# Mutating an antibody Fv against a bacterial ribonuclease P protein

The surface this antibody covers on the protein component of bacterial ribonuclease P comprises the end of the C-terminal helix, a short helical turn with its following loop, and neighbouring strands.

Target: MLAKDIKLSRKDNIREIIEKGTEIRSSYFVIKISPSDSDHTKFAVVVSSKISKKAVERNKLRRRIYEIIRLNLNKFSIEPAEKIVILTRSRAISASYKTLENELIKIL

Starting Fv: VH: EVQLVESGGGLVKPGGSLRLSCAASGYNFTKDFMHWVRQAPGKGLEWIGYIKPLKGTTHYNEKFKTRFTISVDKAKNSAYLQMNSLRAEDTAVYYCTRRNRRGLTFDYWGQGTLVTVSS VL: DIQMTQSPSSLSASVGDRVTITCRASEDVANAVAWYQQKPGKVPKLLIYDASKLQTGVPSRFSGTGSGTDYTLTISSLQPEDVATYFCQQHVSVTATFGQGTKLEIK

A model of the two together, with the target as the first chain:
């Protein structure tokens, strides 16, 4: 079986999802959700420069969150398919991997 | 209409075990999430843990993690709370409650089942 | 765990009064606060979520405000059917925690 790409593309109008999507707010994330016509749920992770001025830190956090998503897809309730934008909050930069993992599994 | 009905409460001696049941109806059981919350007599509410029925994903309050286990039977639209090594402080009314998968709050509650742990 | 401290623990008010109940979190909960009503002998009922959003079917006399660590439930004009214990709850973390409750009575 082919692995499915979990990332939203530029064509998915991520700004509209952020503006109009259903919102779930937690200590580490703001989650924006829209319906999808695709065959599986796709994600975008957004780390604002307001969270950290250092691009290395932002990219490290973004990659960590994508890794959490890939490793825990089987624990998420993501049927029917959705478009999900994960906006990080400032507390996420200093949170442990396990903390972010548990919070994403709770929400997703 | 959504209904949650707990059962299986009763009197048990310290060190004993008890399994509580929560029968769900009026919604798609695998769509939303089930939580267990307890309320000691005259006290407030204490969160125990959740299960996502679709895939069986669980998470527990660390206080209960070693003694309590949450499970589901999807064919029966039911959730369970297995409680082991019970203590007097576990005496409470136990509720199952639903969390809508698009929210983080508890929108429907069962009537509760009383567990009494006494010598 | 995030602790939620309610005040007052009890209060009495007359029909038509404006009633406020406060809840303080031990850390910033970013408006992830819910309020529940538990009438005598009944189960909790969700009133407010996300600090200020009214649950479907809840009378508009109920409202919520707050930010950071401090949150308030307001009943703009108390009705006899509002006799209950009210609980706040943070829903920002995996471990949900509740306030100890505020018992509201009609005098």
């Amino acid at each position: 079986m082919l692995a499915k790409d979990i990332k939203l593309s530029r064509k998915d109008n991520i700004r509209e999802i952020i503006e109009k999507g259903t919102e779930i707010r937690s200590s580490y994330f703001v989650i924006k959700i829209s319906p999808s016509d695709s065959d599986h749920t796709k994600f975008a992770v957004v780390v604002s420069s307001k969270i950290s001025k250092k691009a290395v830190e932002r990219n490290k956090l973004r990659r960590r969150i994508y890794e959490i998503i890939r490793l825990n897809l089987n624990k998420f309730s993501i049927e029917p398919a959705e478009k999900i934008v994960i906006l990080t909050r400032s507390r996420a930069i200093s949170a442990s991997y396990k903390t972010l993992e548990n919070e994403l599994i709770k929400i997703l | 209409e959504v209904q949650l009905v707990e059962s299986g409460g009763g009197l048990v001696k310290p060190g004993g075990s008890l399994r509580l049941s929560c029968a769900a109806s009026g919604y798609n059981f695998t769509k939303d999430f089930m939580h267990w919350v307890r309320q000691a007599p005259g006290k407030g509410l204490e969160w125990i843990g959740y299960i996502k029925p679709l895939k069986g994903t669980t998470h527990y309050n660390e206080k209960f993690k070693t003694r309590f286990t949450i499970s589901v039977d999807k064919a029966k639209n039911s959730a369970y709370l297995q409680m082991n090594s019970l203590r007097a402080e576990d005496t409470a009314v136990y509720y199952c409650t639903r969390r809508n998968r698009r929210g983080l709050t508890f929108d429907y509650w069962g009537q509760g089942t009383l567990v009494t742990v006494s010598s | 765990d995030i602790q939620m401290t309610q005040s007052p623990s009890s209060l009495s008010a007359s029909v038509g009064d404006r009633v406020t109940i406060t809840c303080r979190a031990s850390e910033d909960v970013a408006n992830a606060v819910a309020w529940y009503q538990q009438k005598p002998g009944k189960v909790p009922k969700l009133l407010i979520y996300d600090a200020s959003k009214l649950q479907t079917g809840v009378p508009s006399r109920f409202s919520g405000t707050g930010s950071g660590t401090d949150y308030t439930l307001t009943i703009s004009s108390l009705q006899p059917e509002d006799v209950a214990t009210y609980f706040c709850q943070q829903h920002v973390s995996v471990t949900a925690t509740f306030g100890q409750g505020t018992k509201l009575e009609i005098k």

All structures and binding outcomes here come from computation, not experiment. H: and L: mark the antibody's heavy and light chains, target residues have no prefix, and numbering is sequential along each chain. Each variant is made from, and compared with, the best design so far.

## 1. H:L104I and L:S93Q

H:L104, in CDR-H3, packs against I24, and the backbone of L:S93, in CDR-L3, hydrogen-bonds to K106. Introduce H:L104I with L:S93Q and the prediction is a decline in binding. Both new residues only graze the target, and three CDR-H2 contacts disappear, suggesting a looser fit overall.

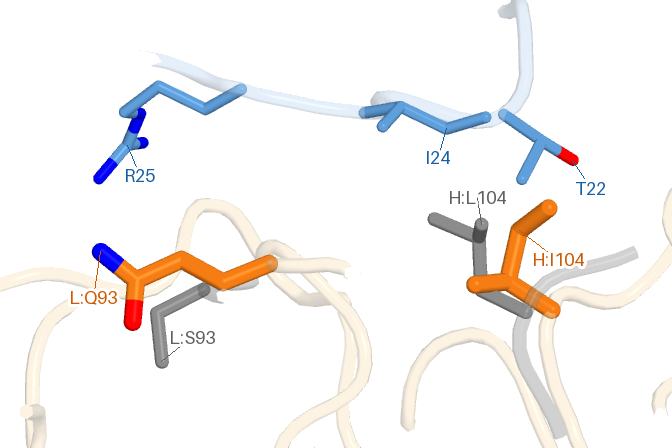
H:L104I and L:S93Q near T22, I24 and R25, with old side chains gray, new ones orange and target residues blue. Here and below, any dashes link polar atoms that lie close in one sampled model; the description keeps to bonds found in a majority of the models.

## 2. H:K52F and L:V94R

H:K52, in CDR-H2, hydrogen-bonds to the K75 and I105 backbones, while L:V94 lies against N102, E103 and K106. The H:K52F, L:V94R variant is predicted to reduce affinity sharply. No reliable pose emerges. Phenylalanine cannot donate lysine's hydrogen bonds, and arginine may crowd the helix.

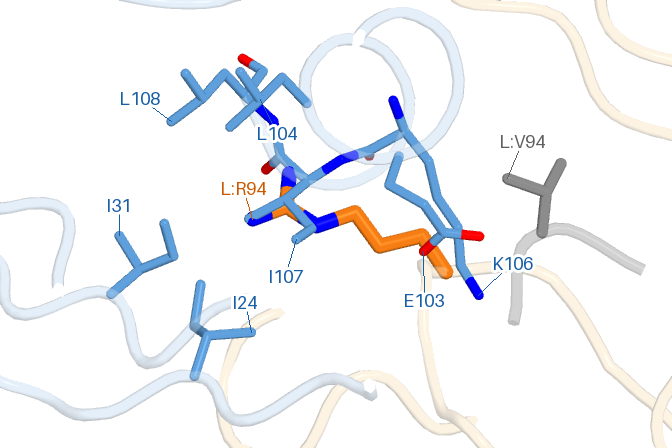
L:V94R overlaid on the earlier pose, near E103, K106 and I107.

## 3. H:K31R and H:T57Y

H:K31 has no steady contact, whereas H:T57 touches K75 and bonds to its backbone. With H:K31R and H:T57Y, the modelled binder engages the target more strongly. H:R31 stays free, but H:Y57 packs against both K75 and I105, so its broad ring plausibly repays the lost bond. Both mutations are carried forward.

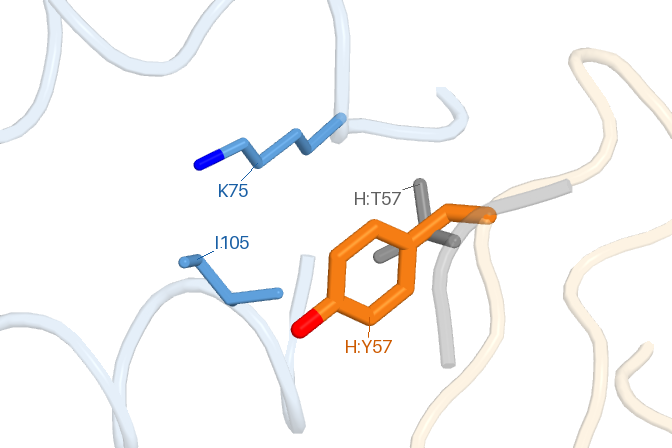
H:T57Y beside K75 and I105.

## 4. H:L54Y, H:Y57D and H:R102T

H:L54 rests on S77, H:Y57 on K75 and I105, and H:R102 now on T22. Together, H:L54Y, H:Y57D and H:R102T probably impair binding severely. H:Y54 extends to I78 and E79, but H:D57 and H:T102 make only glancing contact, and bonds to S77 and K106 vanish. Aspartate seems a poor substitute for a ring covering nonpolar surface.

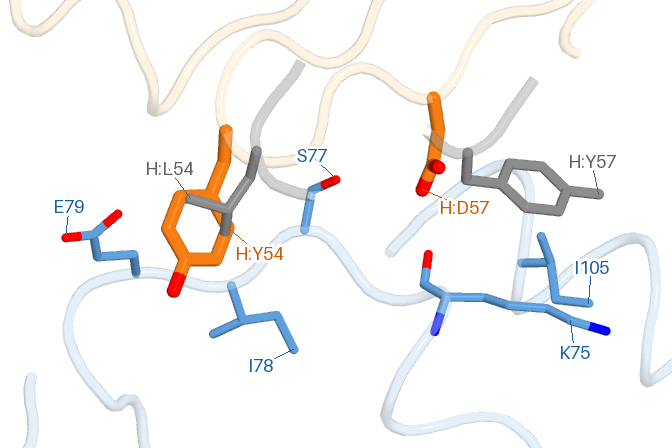
H:L54Y and H:Y57D with K75, S77, I78, E79 and I105.

## 5. H:K55N and L:A32F

H:K55 leans on N74, and L:A32, in CDR-L1, makes no steady contact. Introduce H:K55N with L:A32F and predicted binding improves. H:N55 hydrogen-bonds to the backbones of N74, K75 and F76, while L:F32 covers R25, S26 and S27. A compact amide suits exposed backbone, and the ring reaches surface that alanine cannot, so either may contribute. Both are kept.

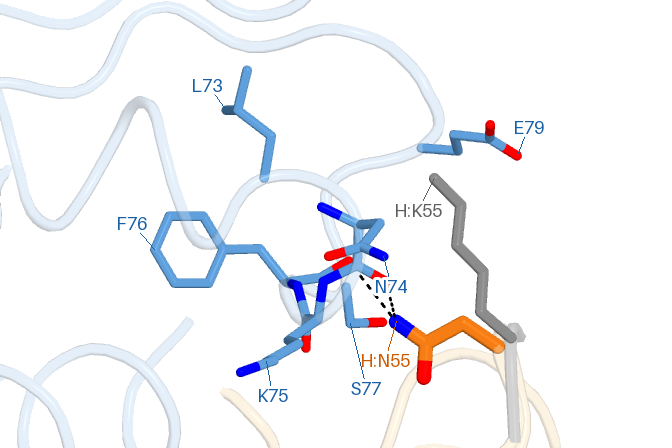
H:K55N beside N74, K75 and F76.

## 6. H:N55H, H:Y57M and H:R99Q

H:N55 bonds to the N74–F76 backbone, H:Y57 covers K75 and I105, and H:R99, in CDR-H3, bonds to the K106 backbone. Combining H:N55H, H:Y57M and H:R99Q is computed to reduce affinity greatly. The pose shifts: H:H55 misses F76, H:M57 moves to I105 and K106, and H:Q99 disengages. Glutamine may lack the reach and charge this helix end favors.

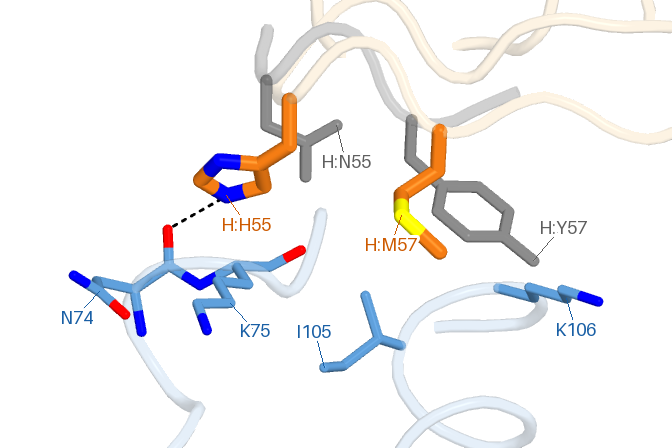
H:N55H and H:Y57M near N74, K75, I105 and K106.

## 7. H:F33K, H:Y57W and H:R102N

H:F33, in CDR-H1, packs against S77, H:Y57 against K75 and I105, and H:R102 against T22. Carrying H:F33K, H:Y57W and H:R102N, the binder is expected to engage far less strongly. Its placement is too uncertain to explain why, although lysine may be costly in a ring's packing site.

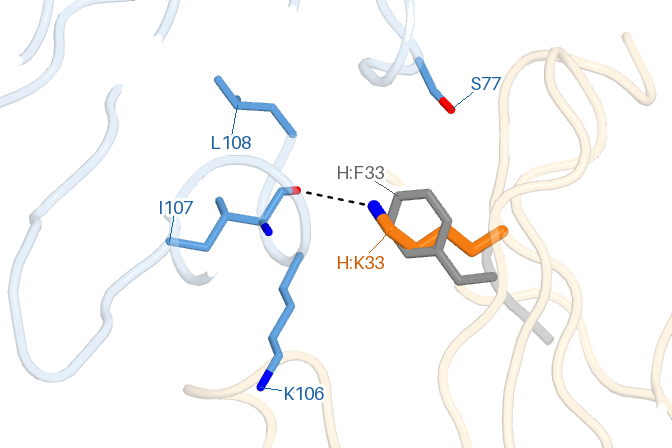
H:F33K near S77, K106, I107 and L108.

## 8. H:N55S, H:R99L and H:L104S

H:N55 and H:R99 bond to target backbone, and H:L104 now touches S26. H:N55S, H:R99L and H:L104S probably weaken binding a great deal. In a shifted pose, H:S55 merely packs against K75, H:L99 loses contact and H:S104 brushes I24. Losing backbone bonds at two sites is a likely cause.

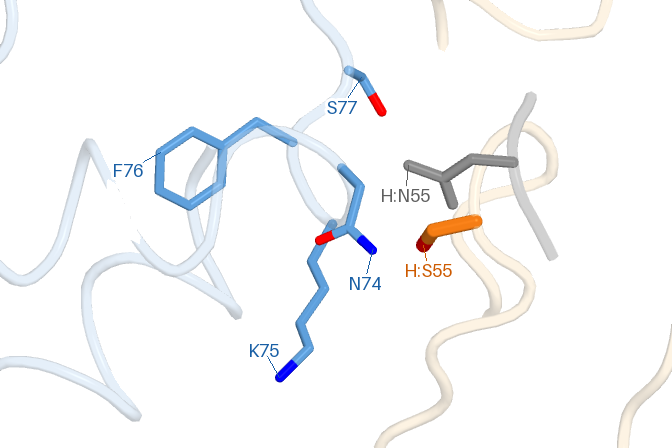
H:N55S beside N74, K75, F76 and S77.

## 9. H:R102E, L:V33L and L:V92E

H:R102 touches T22, L:V92 touches S27, and L:V33 has no steady partner. Introduce H:R102E, L:V33L and L:V92E and the model gives stronger binding. H:E102 still meets T22, and L:L33 remains uninvolved. L:E92 hydrogen-bonds to S27, forms a salt bridge with R91 and bonds to K106 through its backbone. This polar network is the likeliest explanation, though untested alone. All three are carried forward.

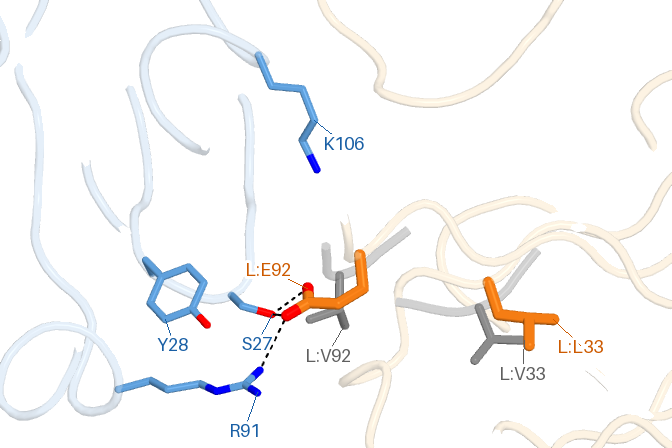
L:V92E and L:V33L with S27, Y28, R91 and K106.

## 10. H:F33P, H:K52T and L:H91I

H:F33 covers S77, H:K52 bonds to the K75 and I105 backbones, and the backbone of L:H91 bonds to K106. The H:F33P, H:K52T, L:H91I variant is strongly affinity-reducing in the model. L:I91 keeps its bond, but H:P33 disengages and H:T52 only touches S77, apparently too short to bridge the two helix ends. New H:R31 bonds do not compensate.

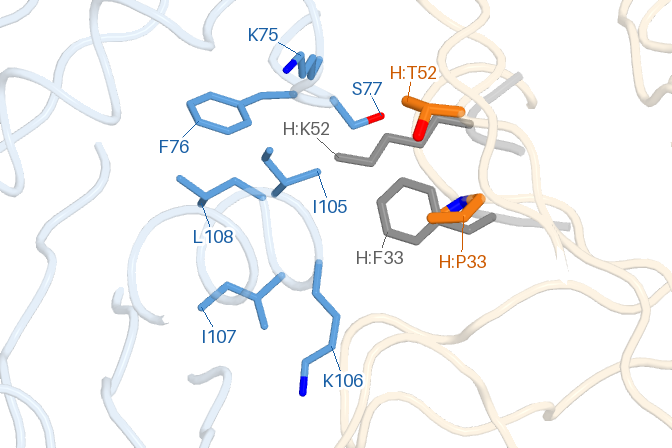
H:K52T and H:F33P near K75, S77 and I105.

## 11. H:R99M and L:F32L

H:R99 bonds to the K106 backbone, and L:F32 spans R25–S27. With H:R99M and L:F32L, predicted engagement is much weaker. H:M99, unable to donate that bond, loses contact, and L:L32 retains only R25. L:E92 also releases R91 and K106, suggesting that these neighbouring contacts support one another.

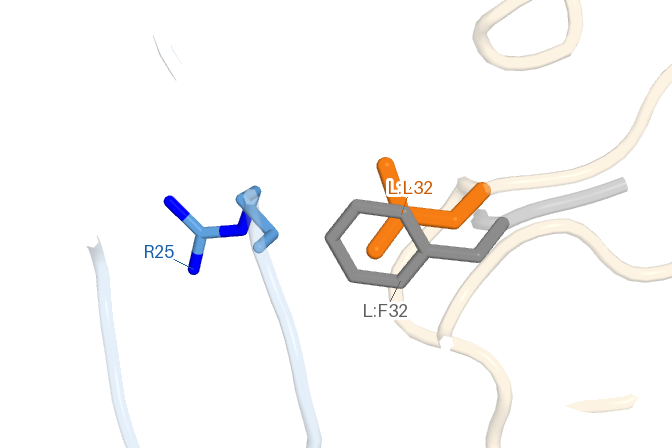
L:F32L beside R25.

## 12. H:N55Y and L:S93W

H:N55 now bonds to the N74 and F76 backbones, while L:S93 grazes K106. H:N55Y with L:S93W probably impairs binding. H:Y55 packs against N74 and bonds to E79, and L:W93 adds no contact. The trade suggests that backbone bonding matters more than bulk at H:55.

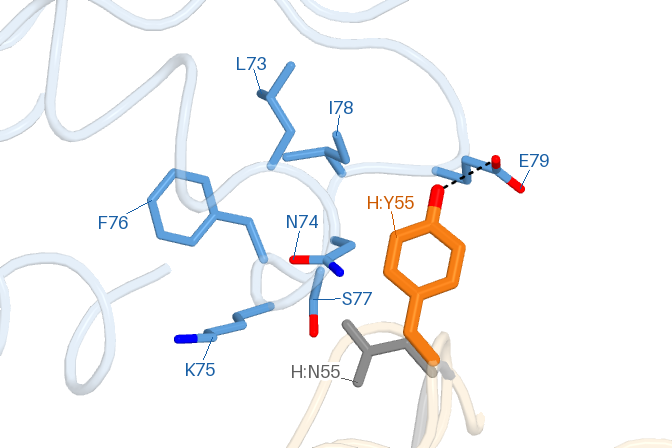
H:N55Y near N74, F76 and E79.

## 13. H:R31N and H:R101Q

H:R31 has no steady contact, whereas H:R101 bonds to the S77 backbone and pairs with E82. Introduce H:R31N with H:R101Q and computed binding declines. H:N31 remains free and H:Q101 only skims I24 and I107, pointing to the loss of arginine's salt bridge and hydrogen bond.

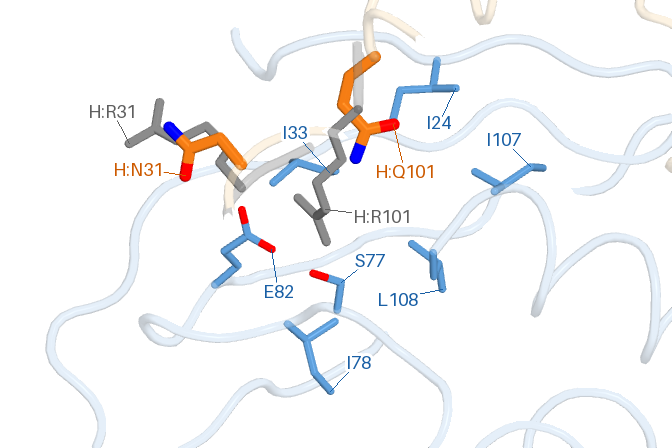
H:R101Q and H:R31N with I24, S77, E82 and I107.

## 14. H:Y50D, H:L54Y and H:R101S

H:Y50 brushes I105 and K106, H:L54 packs against S77 and E79, and H:R101 holds S77 and E82. The H:Y50D, H:L54Y, H:R101S variant is predicted to lose much affinity. No dependable pose identifies the cause, though serine cannot replace the salt bridge.

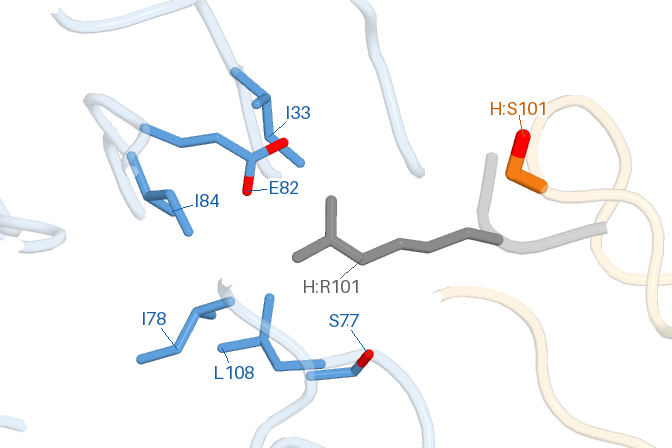
H:R101S overlaid on the earlier pose, near S77 and E82.

## 15. H:R101Y and L:F32Y

H:R101 links S77 and E82, and L:F32 lies across R25–S27. With H:R101Y and L:F32Y, the modelled binder engages less strongly. H:Y101 packs against I24 and I33, while L:Y32 keeps S26 and S27 but loses R25. Nonpolar packing seems not to replace arginine's polar contacts.

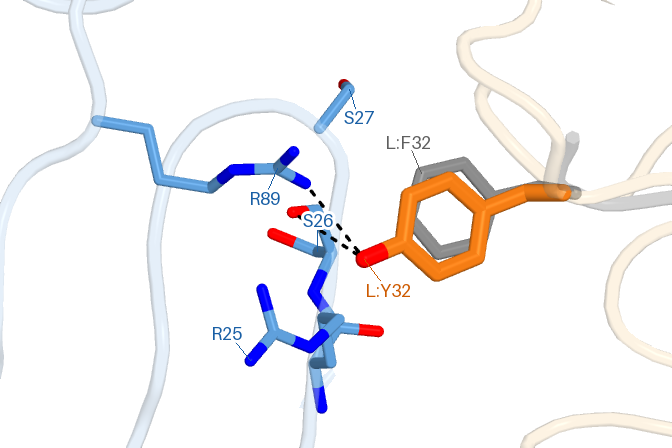
L:F32Y near R25, S26, S27 and R89.

## 16. H:N55D, H:R99A and L:F32N

H:N55 bonds to N74 and F76, H:R99 bonds to K106, and L:F32 covers R25–S27. H:N55D, H:R99A and L:F32N probably weaken binding. The pose shifts, with H:D55 bonding to S77, L:N32 to Y28 and R91, and H:A99 disengaged. Aspartate cannot donate to backbone carbonyls as asparagine can, which may contribute.

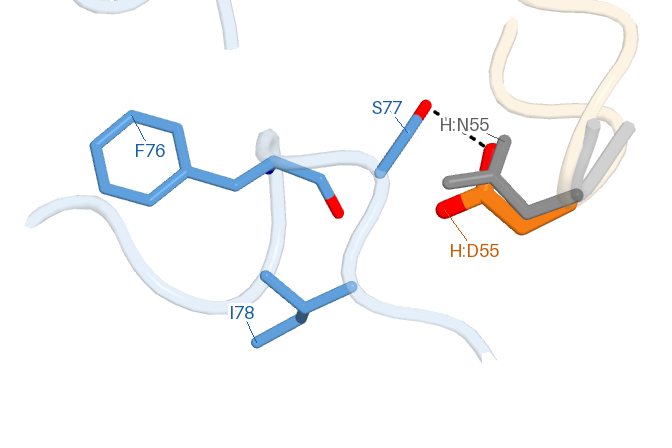
H:N55D near F76, S77 and I78.

## 17. H:Y50S and H:R99I

H:Y50 lightly touches I105 and K106, and H:R99 bonds to the K106 backbone. Introduce H:Y50S with H:R99I and expected binding falls. Neither replacement keeps steady contact, and a new salt bridge between H:R31 and E82 does not compensate. The missing K106 bond is again a plausible cause.

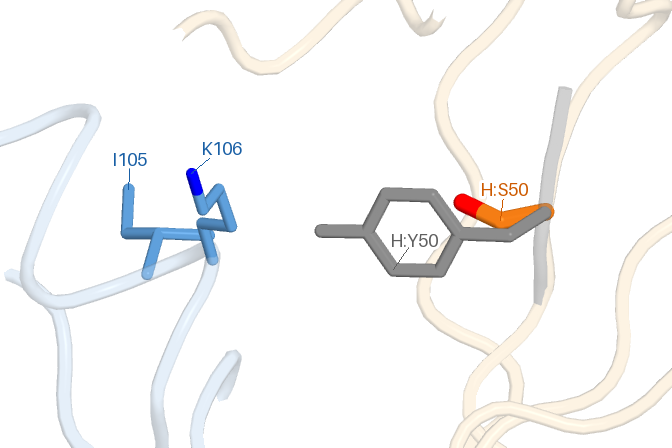
H:Y50S beside I105 and K106.

## What the predictions favor

Variant 9 is the best design overall, with a confidently modelled interface and far better predicted binding than the start. It carries H:K31R, H:K55N, H:T57Y, H:R102E, L:A32F, L:V33L and L:V92E.

Final Fv: VH: EVQLVESGGGLVKPGGSLRLSCAASGYNFTRDFMHWVRQAPGKGLEWIGYIKPLNGYTHYNEKFKTRFTISVDKAKNSAYLQMNSLRAEDTAVYYCTRRNREGLTFDYWGQGTLVTVSS VL: DIQMTQSPSSLSASVGDRVTITCRASEDVANFLAWYQQKPGKVPKLLIYDASKLQTGVPSRFSGTGSGTDYTLTISSLQPEDVATYFCQQHESVTATFGQGTKLEIK

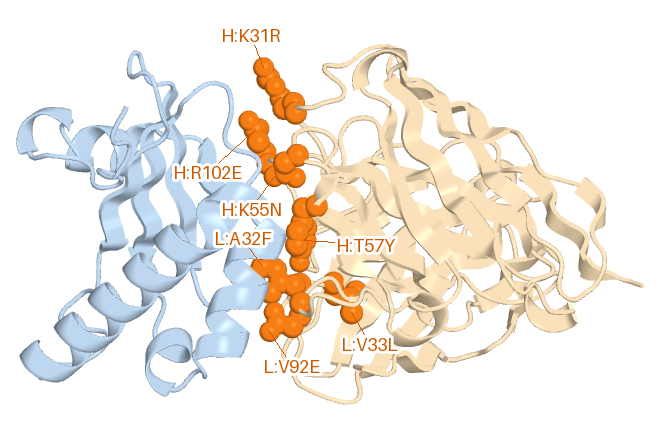
The final complex, with the target pale blue, the binder pale orange and mutated side chains as orange spheres.

Because mutations always come in groups, each position's role remains an inference. The predictions chiefly favor hydrogen-bond donors aimed at exposed target backbone: lysine at H:52 for K75 and I105, asparagine at H:55 for N74 and F76, and arginine at H:99 for K106. Charges fit where they find partners, with arginine at H:101 for E82 and glutamate at L:92 for R91.

Around these, the models favor tyrosine at H:57 over K75 and I105, phenylalanine at H:33 over S77 and at L:32 over R25–S27, and leucine or valine packing from H:54, H:104 and L:94. They argue against shortening or neutralizing the basic side chains at H:52, H:99 and H:101, replacing H:N55, or removing the rings, since contacts gained elsewhere repeatedly fail to make up the predicted loss.